The starting design is a 69-residue helical minibinder that lays its second helix against a helical face of the target, a hemin receptor from Leptospira (possibly one domain of it).

Target sequence: MALGNEEIELVRASFEKVYTNKDEVAALFYSKLFELEPSYKSLFKGDMNEQGRKLMLMLRTLVSGLGDLANLVPVIQDMGKRHVKYGVQSKDYDVVGAALLATLQQGLGAEFTPKLRGLWTDIYQIVAKTAIEGSQQ

Starting binder: MLSPAEKEIEEVIKKYSKGNLESNARLRLELFLDLLEIARKYGWSFEEVLEALKKRNKEFFEEVKKYLQ

Backbone model:
Amino acid sequence: MALGNEEIELVRASFEKVYTNKDEVAALFYSKLFELEPSYKSLFKGDMNEQGRKLMLMLRTLVSGLGDLANLVPVIQDMGKRHVKYGVQSKDYDVVGAALLATLQQGLGAEFTPKLRGLWTDIYQIVAKTAIEGSQQ
Amino acid sequence: MLSPAEKEIEEVIKKYSKGNLESNARLRLELFLDLLEIARKYGWSFEEVLEALKKRNKEFFEEVKKYLQ
Repeated sequence: MALGNEEIELVRASFEKVYTNKDEVAALFYSKLFELEPSYKSLFKGDMNEQGRKLMLMLRTLVSGLGDLANLVPVIQDMGKRHVKYGVQSKDYDVVGAALLATLQQGLGAEFTPKLRGLWTDIYQIVAKTAIEGSQQ
Repeated sequence: MLSPAEKEIEEVIKKYSKGNLESNARLRLELFLDLLEIARKYGWSFEEVLEALKKRNKEFFEEVKKYLQ
């Protein structure tokens, strides 16, 4: 689905709201992730605050580029390649996506409308598919 | 004489010093991924990578820090 300017701004505005509380949102994301898949806890050995900050920076950068997703394809594919070295498999992207949407739902509450949920779902699926394609090259 | 890690920091500085990072999300993501790889490869925290970047070229660090914090 192609994103129009209005849809891009809805996604950007929603992300900026959660980014205001990025440390708390990142912690919530990892809580949701470990609820869905407890075995992932062993994969995160370092400072979870640092891991959360890196996640939020990556997401902010991806969101900032939504106006030109085609330009991001090569780097998203490269990101996917890099994650193979870390043991990430295609099935892991489904769990990550579910955790992200649950985090946005809780962080935005009533502002996470069905339309906004659909937009985030579509964007995540594009990014995940692109990263998976990169991991297979 | 530069260590392997310091050489890689210098290469990142060279690669991104002439880019228009403000208008190019691809370059910002590439920069971020390159710095993450240095951190992983040498066992550094991300803050240690940022400090190494600042030590090698303070002007470049000041330019990019808003994208990395």

All structures and binding effects here are computed, not measured.

Binder L29, F32 and L33 cover a largely nonpolar stretch that includes target L57, M58, L62, V75 and M79. Around them, binder R28 hydrogen-bonds to target S64, and binder D34 forms a salt bridge with target R82. Beyond helix 2, binder F46 meets target E50 and K54, and the binder's C-terminal end reaches target R60. Each design mutates the best binder so far, called the parent sequence.

## Design 1: A25→V and L29→Q

In helix 2, A25 skims the surface around target G65, while L29 rests on target T61, L62 and V75. Swap in valine and glutamine, and the predicted result is a far weaker binder. It adopts a different pose, with both new residues against target D94. Putting a polar amide on a nonpolar patch probably undermines the original fit, though the valine may contribute.

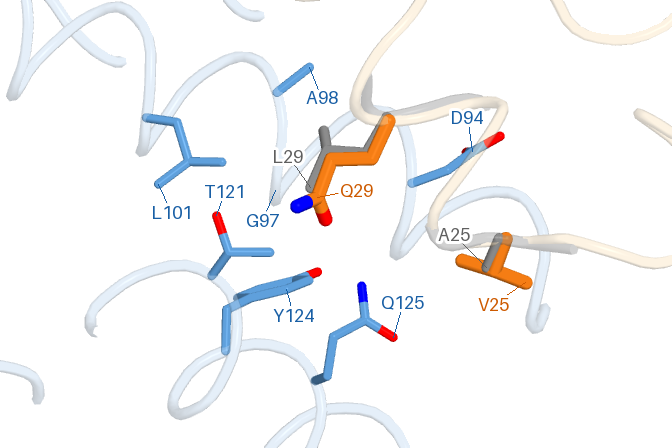
A25→V and L29→Q near target D94, G97 and Y124, with the old binder laid onto the new pose, old side chains gray, new ones orange and target residues blue. These views use one predicted model apiece and draw its polar contacts as dashes; a bond that most other predictions lack is treated as absent in the text.

## Design 2: L33→K and D34→E

L33 lies against target M79 and R82, and D34 pairs with that arginine. With lysine and glutamate in their places, modelled association is strongly disfavored relative to the parent sequence. No reliable placement emerges. Lysine plausibly costs nonpolar contact while bringing positive charge up against target R82.

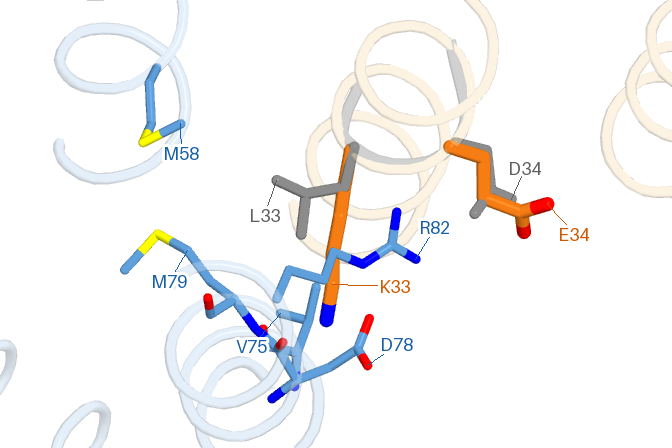
L33→K and D34→E laid onto the earlier pose, beside target M58, M79 and R82.

## Design 3: A39→S and S45→T

A39 in helix 2 has no lasting target contact, and loop residue S45 grazes target E50. The thing to know about this pair is that it strengthens the predicted interaction. S39 now hydrogen-bonds to target K54, while T45 still only brushes target E50. The added hydroxyl at 39 is the likelier explanation, although neither mutation is tested alone. Both enter the parent sequence.

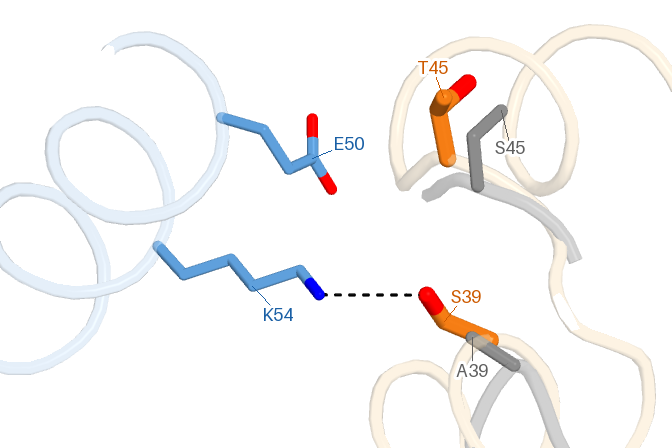
A39→S and S45→T with target E50 and K54.

## Design 4: R26→Y and S39→Y

R26, early in helix 2, lies across target N71, P74 and V75, and S39 bonds to target K54. My read on the two tyrosines: probably a large loss in predicted affinity. The binder's position becomes uncertain. Rigid rings may fit poorly where a flexible arginine and a small serine sit.

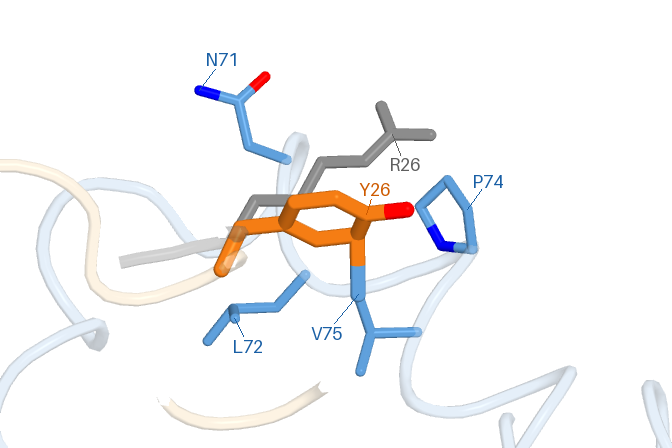
R26→Y with target N71, P74 and V75.

## Design 5: E37→D and R40→N

Both helix 2 residues meet target Y86, E37 through a hydrogen bond and R40 through packing. Shorten them to aspartate and asparagine, and the design is expected to bind much like the parent sequence. Both now hydrogen-bond to target Y86, and D37 adds a salt bridge to target R82. The new polar contacts apparently only balance what is given up, and neither mutation is carried forward from here.

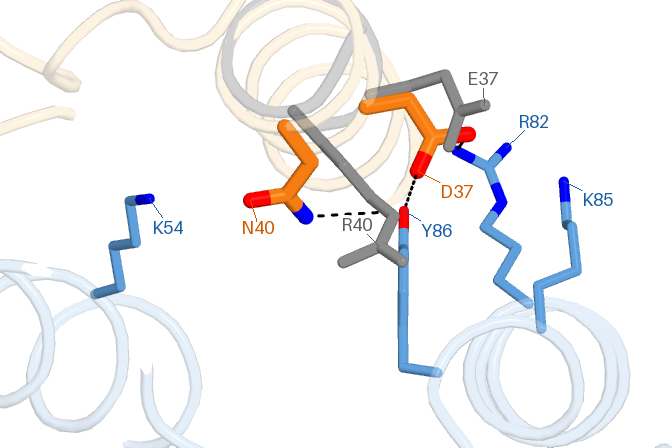
E37→D and R40→N with target R82, K85 and Y86.

## Design 6: F32→W and E37→L

F32 sits on target K54, L57 and M58, while E37 bonds to target Y86. For the binder carrying tryptophan and leucine, computed association is heavily disfavored. No convincing complex forms in the model. Tryptophan may be too bulky for this patch, and leucine cannot replace glutamate's hydrogen bond.

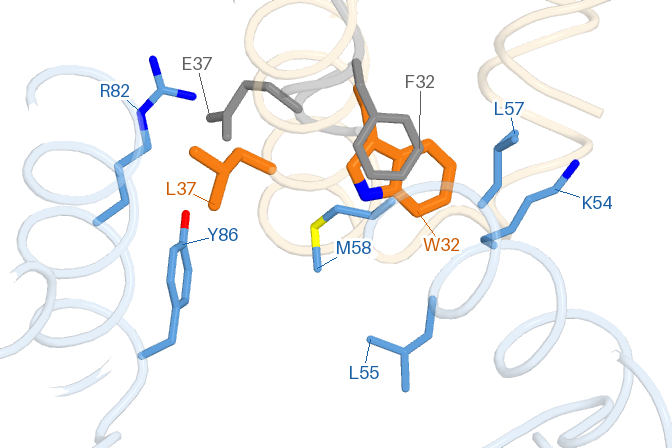
F32→W and E37→L with target K54, L57, M58 and Y86.

## Design 7: F46→R and L68→F

F46 in helix 3 rests on target L57 and makes a backbone hydrogen bond with target E50. In the tail, L68 just reaches the same leucine. The main point about these mutations is that they greatly weaken the predicted interaction. The pose is unresolved, but exchanging a ring for a charge beside target L57 and R53 is a plausible cause.

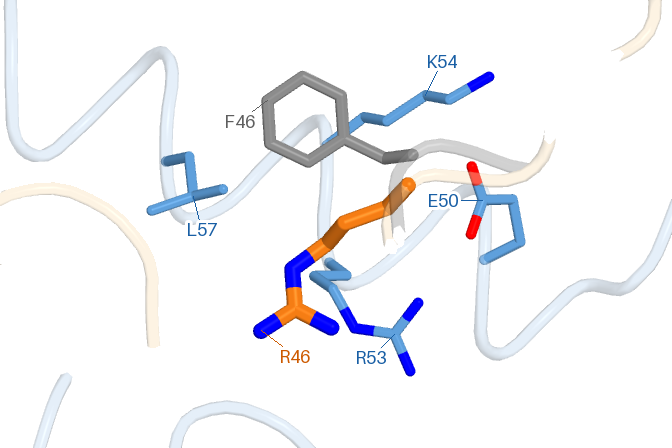
F46→R laid onto the earlier pose, beside target E50, R53, K54 and L57.

## Design 8: D34→N and Y67→H

D34 holds the salt bridge to target R82, and Y67 in helix 4 brushes target L57. I read this pair as a probable loss in computed affinity. N34 retains a hydrogen bond to the arginine, and H67 keeps the same faint contact. Losing the charge attraction at 34 is the simplest interpretation.

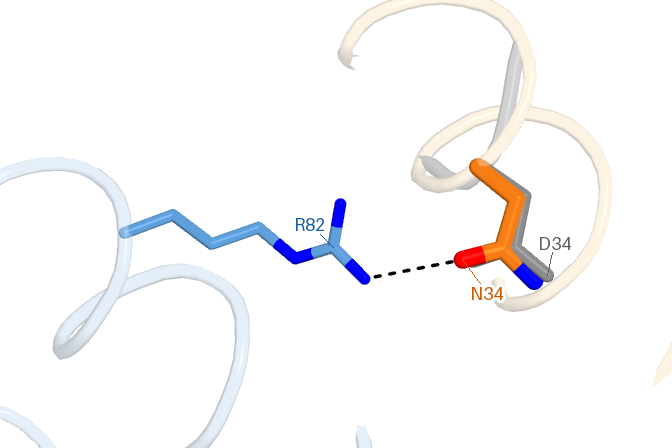
D34→N with target R82.

## Design 9: K18→G and F32→L

K18 sits in a loop without a regular target partner, while F32 covers target K54, L57 and M58. Put in glycine and leucine, and the model gives a stronger binder. L32 keeps target L57 and M58 but leaves target K54, and G18 stays unengaged. Binder R40 also comes near the like charge of target K85. Leucine may fit the patch more comfortably, or glycine may relax the loop. Both mutations are carried forward.

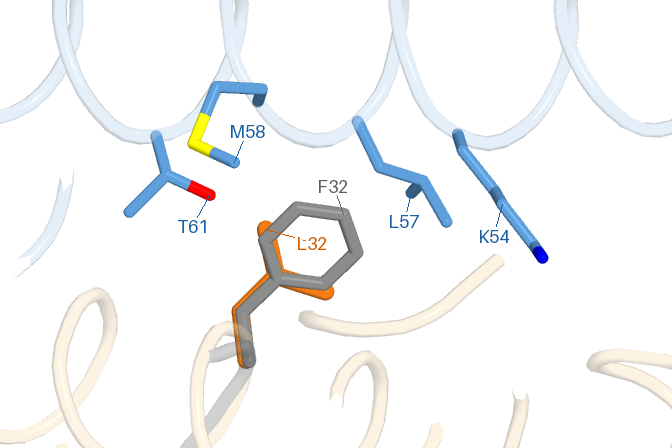
F32→L with target K54, L57, M58 and T61.

## Design 10: K66→L and L68→R

K66 in helix 4 makes a backbone hydrogen bond with target R60, and L68 grazes target L57. With leucine and arginine there, predicted association is less favorable than for the parent sequence. Neither new residue holds a lasting contact. Since the lost bond involves backbone, the binder's end may have shifted, perhaps because R68 is repelled by this basic part of the target.

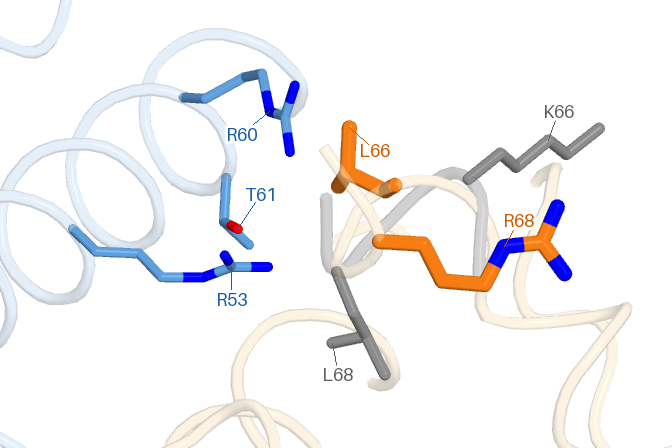
K66→L and L68→R near target R53, R60 and T61, with the old binder laid onto the new pose.

## Design 11: D34→E and Y67→P

D34 pairs with target R82, and Y67 lightly touches target L57. What matters about this combination is that it sharply weakens the modelled interaction. The binder cannot be placed with confidence. Proline probably disrupts helix 4, though glutamate's extra length could also spoil the salt bridge.

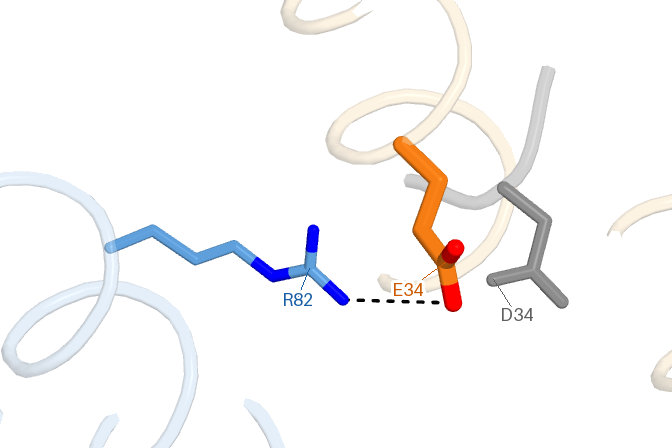
D34→E with target R82.

## Design 12: E30→H and L32→F

In helix 2, E30 leans on target V75, and L32 on target L57 and M58. My reading of the prediction: probably lower affinity. H30 keeps its contact and F32 regains target K54, but binder K66 loses its backbone bond with target R60. The larger ring may alter how the binder seats, although histidine could share the blame.

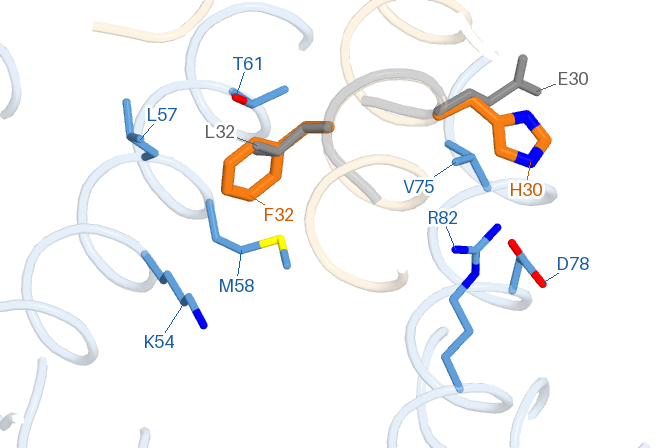
E30→H and L32→F with target K54, L57, M58 and V75.

## Design 13: R26→T and F46→S

R26 spans target N71, P74 and V75, while F46 meets target E50 and L57. Swap in threonine and serine, and the binder ends up far weaker in the prediction. No dependable pose remains. The short side chains probably leave too little packing at both ends of the interface.

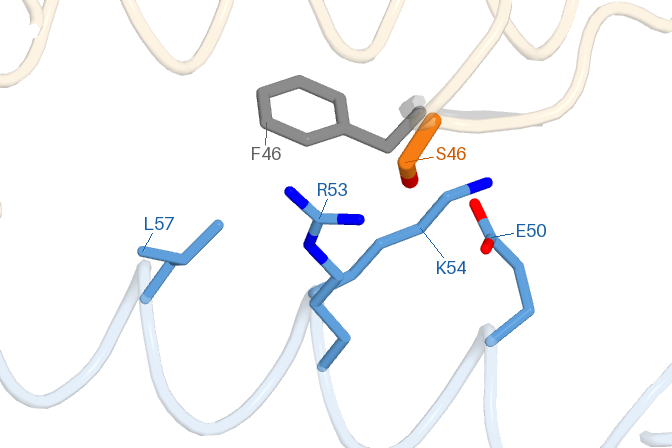
F46→S laid onto the earlier pose, beside target E50, R53, K54 and L57.

## Design 14: L32→F and T45→S

These mutations restore starting residues where L32 contacts target L57 and M58 and T45 skims target E50. For this binder, computed association is disfavored relative to the parent sequence. F32 again reaches target K54, S45 stays marginal, and binder E47 loses a salt bridge with target R53. Together with design 12, this suggests that leucine suits position 32 better, though neither design isolates it.

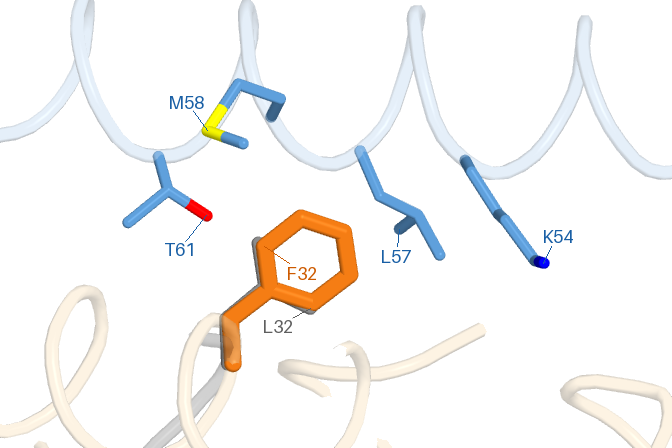
L32→F with target K54, L57, M58 and T61.

## Design 15: A25→G and R28→Q

A25 lightly touches target T61, S64, G65 and L72, and R28 hydrogen-bonds to that serine. The thing to know here is that the pair weakens the predicted interaction. Q28 merely grazes target T61 and S64, and G25 only target T61 and L72. Glutamine may be too short to keep the bond, and glycine may loosen the helix.

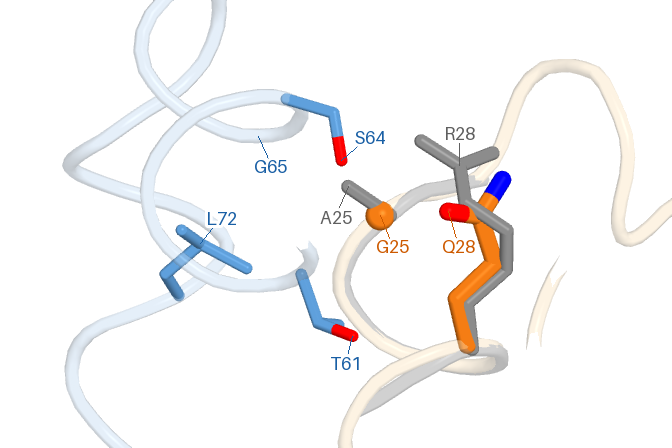
A25→G and R28→Q with target T61, S64, G65 and L72.

## Design 16: R40→N and L68→F

R40 rests on target Y86, close to positively charged target K85, and L68 brushes target L57. My read on this pair: probably a gain in modelled affinity. N40 hydrogen-bonds to target K54, and F68 lightly touches target L57 and T61. Binder L29 gains target L62, binder L32 gains target T61, and binder E37 forms a salt bridge with target R82, although binder K66 releases target R60.

Relief of charge repulsion may let helix 2 settle better. However, R40→N brings no net gain in design 5, so its surroundings or F68 may matter. Both mutations join the parent sequence.

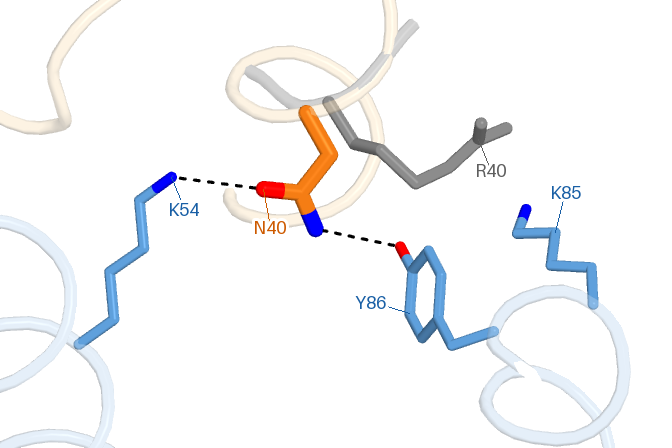
R40→N with target K54, K85 and Y86.

## Design 17: A25→L and F68→P

A25 just reaches target G65 and L72, and F68 skims target L57 and T61. Bring in leucine and proline, and the binder is expected to be much weaker. L25 presses on target G65, and P68 only grazes target R60. Binder R28 loses target S64, and binder L29 loses target L62, which suggests that the leucine props helix 2 away. Proline may also redirect the tail.

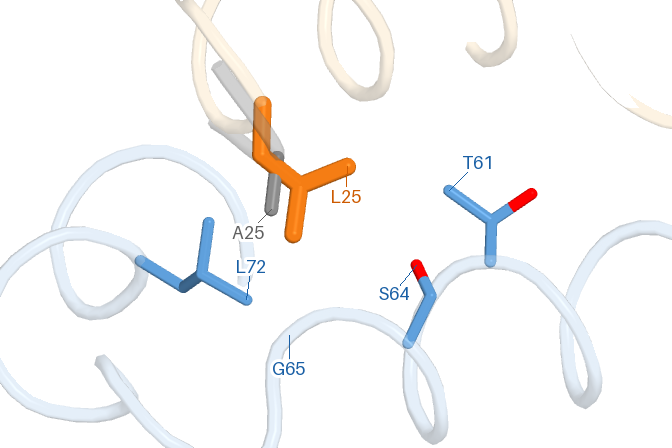
A25→L with target T61, S64, G65 and L72.

## Design 18: D34→R and Q69→F

D34 pairs with target R82, and terminal Q69 makes a backbone hydrogen bond with target Y19. With arginine and phenylalanine, predicted association is less favorable than for the parent sequence. R34 finds no steady partner, and the backbone bond at 69 moves to target R60. Binder L33 also loses target R82, and binder E37 its salt bridge with target K85. Charge reversal beside the target's arginine is the likely cause.

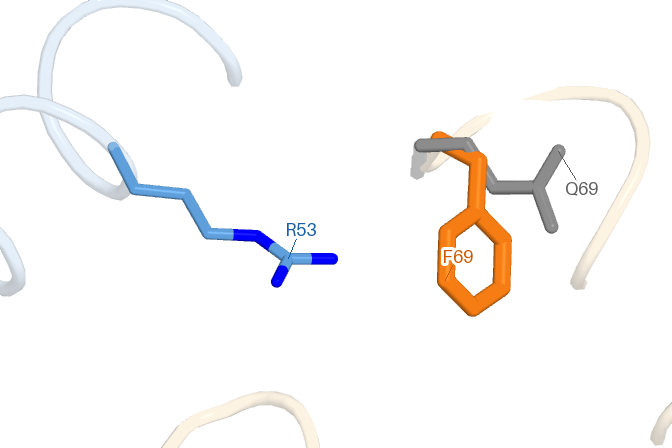
Q69→F with target R53.

## The resulting binder

Design 16 is the best overall, with a confidently modelled interface and far better predicted binding than the start. It carries K18→G, F32→L, A39→S, R40→N, S45→T and L68→F.

Final sequence: MLSPAEKEIEEVIKKYSGGNLESNARLRLELLLDLLEISNKYGWTFEEVLEALKKRNKEFFEEVKKYFQ

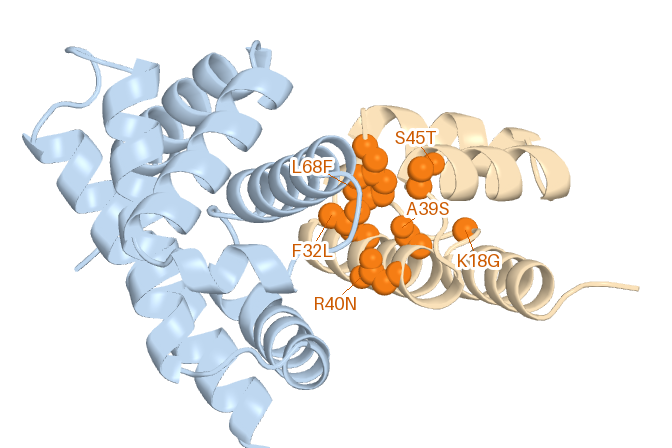
The final complex, with the target pale blue, the binder pale orange and side chains that differ from the start as orange spheres.

Because the mutations come in pairs, preferences at single positions are inferences. The predictions favor leucines at binder positions 29, 32 and 33, covering the nonpolar surface around target L57, M58, L62, V75 and M79. Flanking that core, they favor a small alanine at binder position 25, long arginines at 26 and 28, and phenylalanine at 46. Acidic binder D34 and E37 suit target R82 and K85, as binder E47 suits target R53, while small, neutral hydrogen-bonding groups at binder positions 39 and 40 suit target K54.

On the binder, the predictions disfavor polar or charged replacements at 29, 33 and 46, extra bulk at 25, 32 and 39, positive charge facing target R82 and K85, and proline near the C-terminus.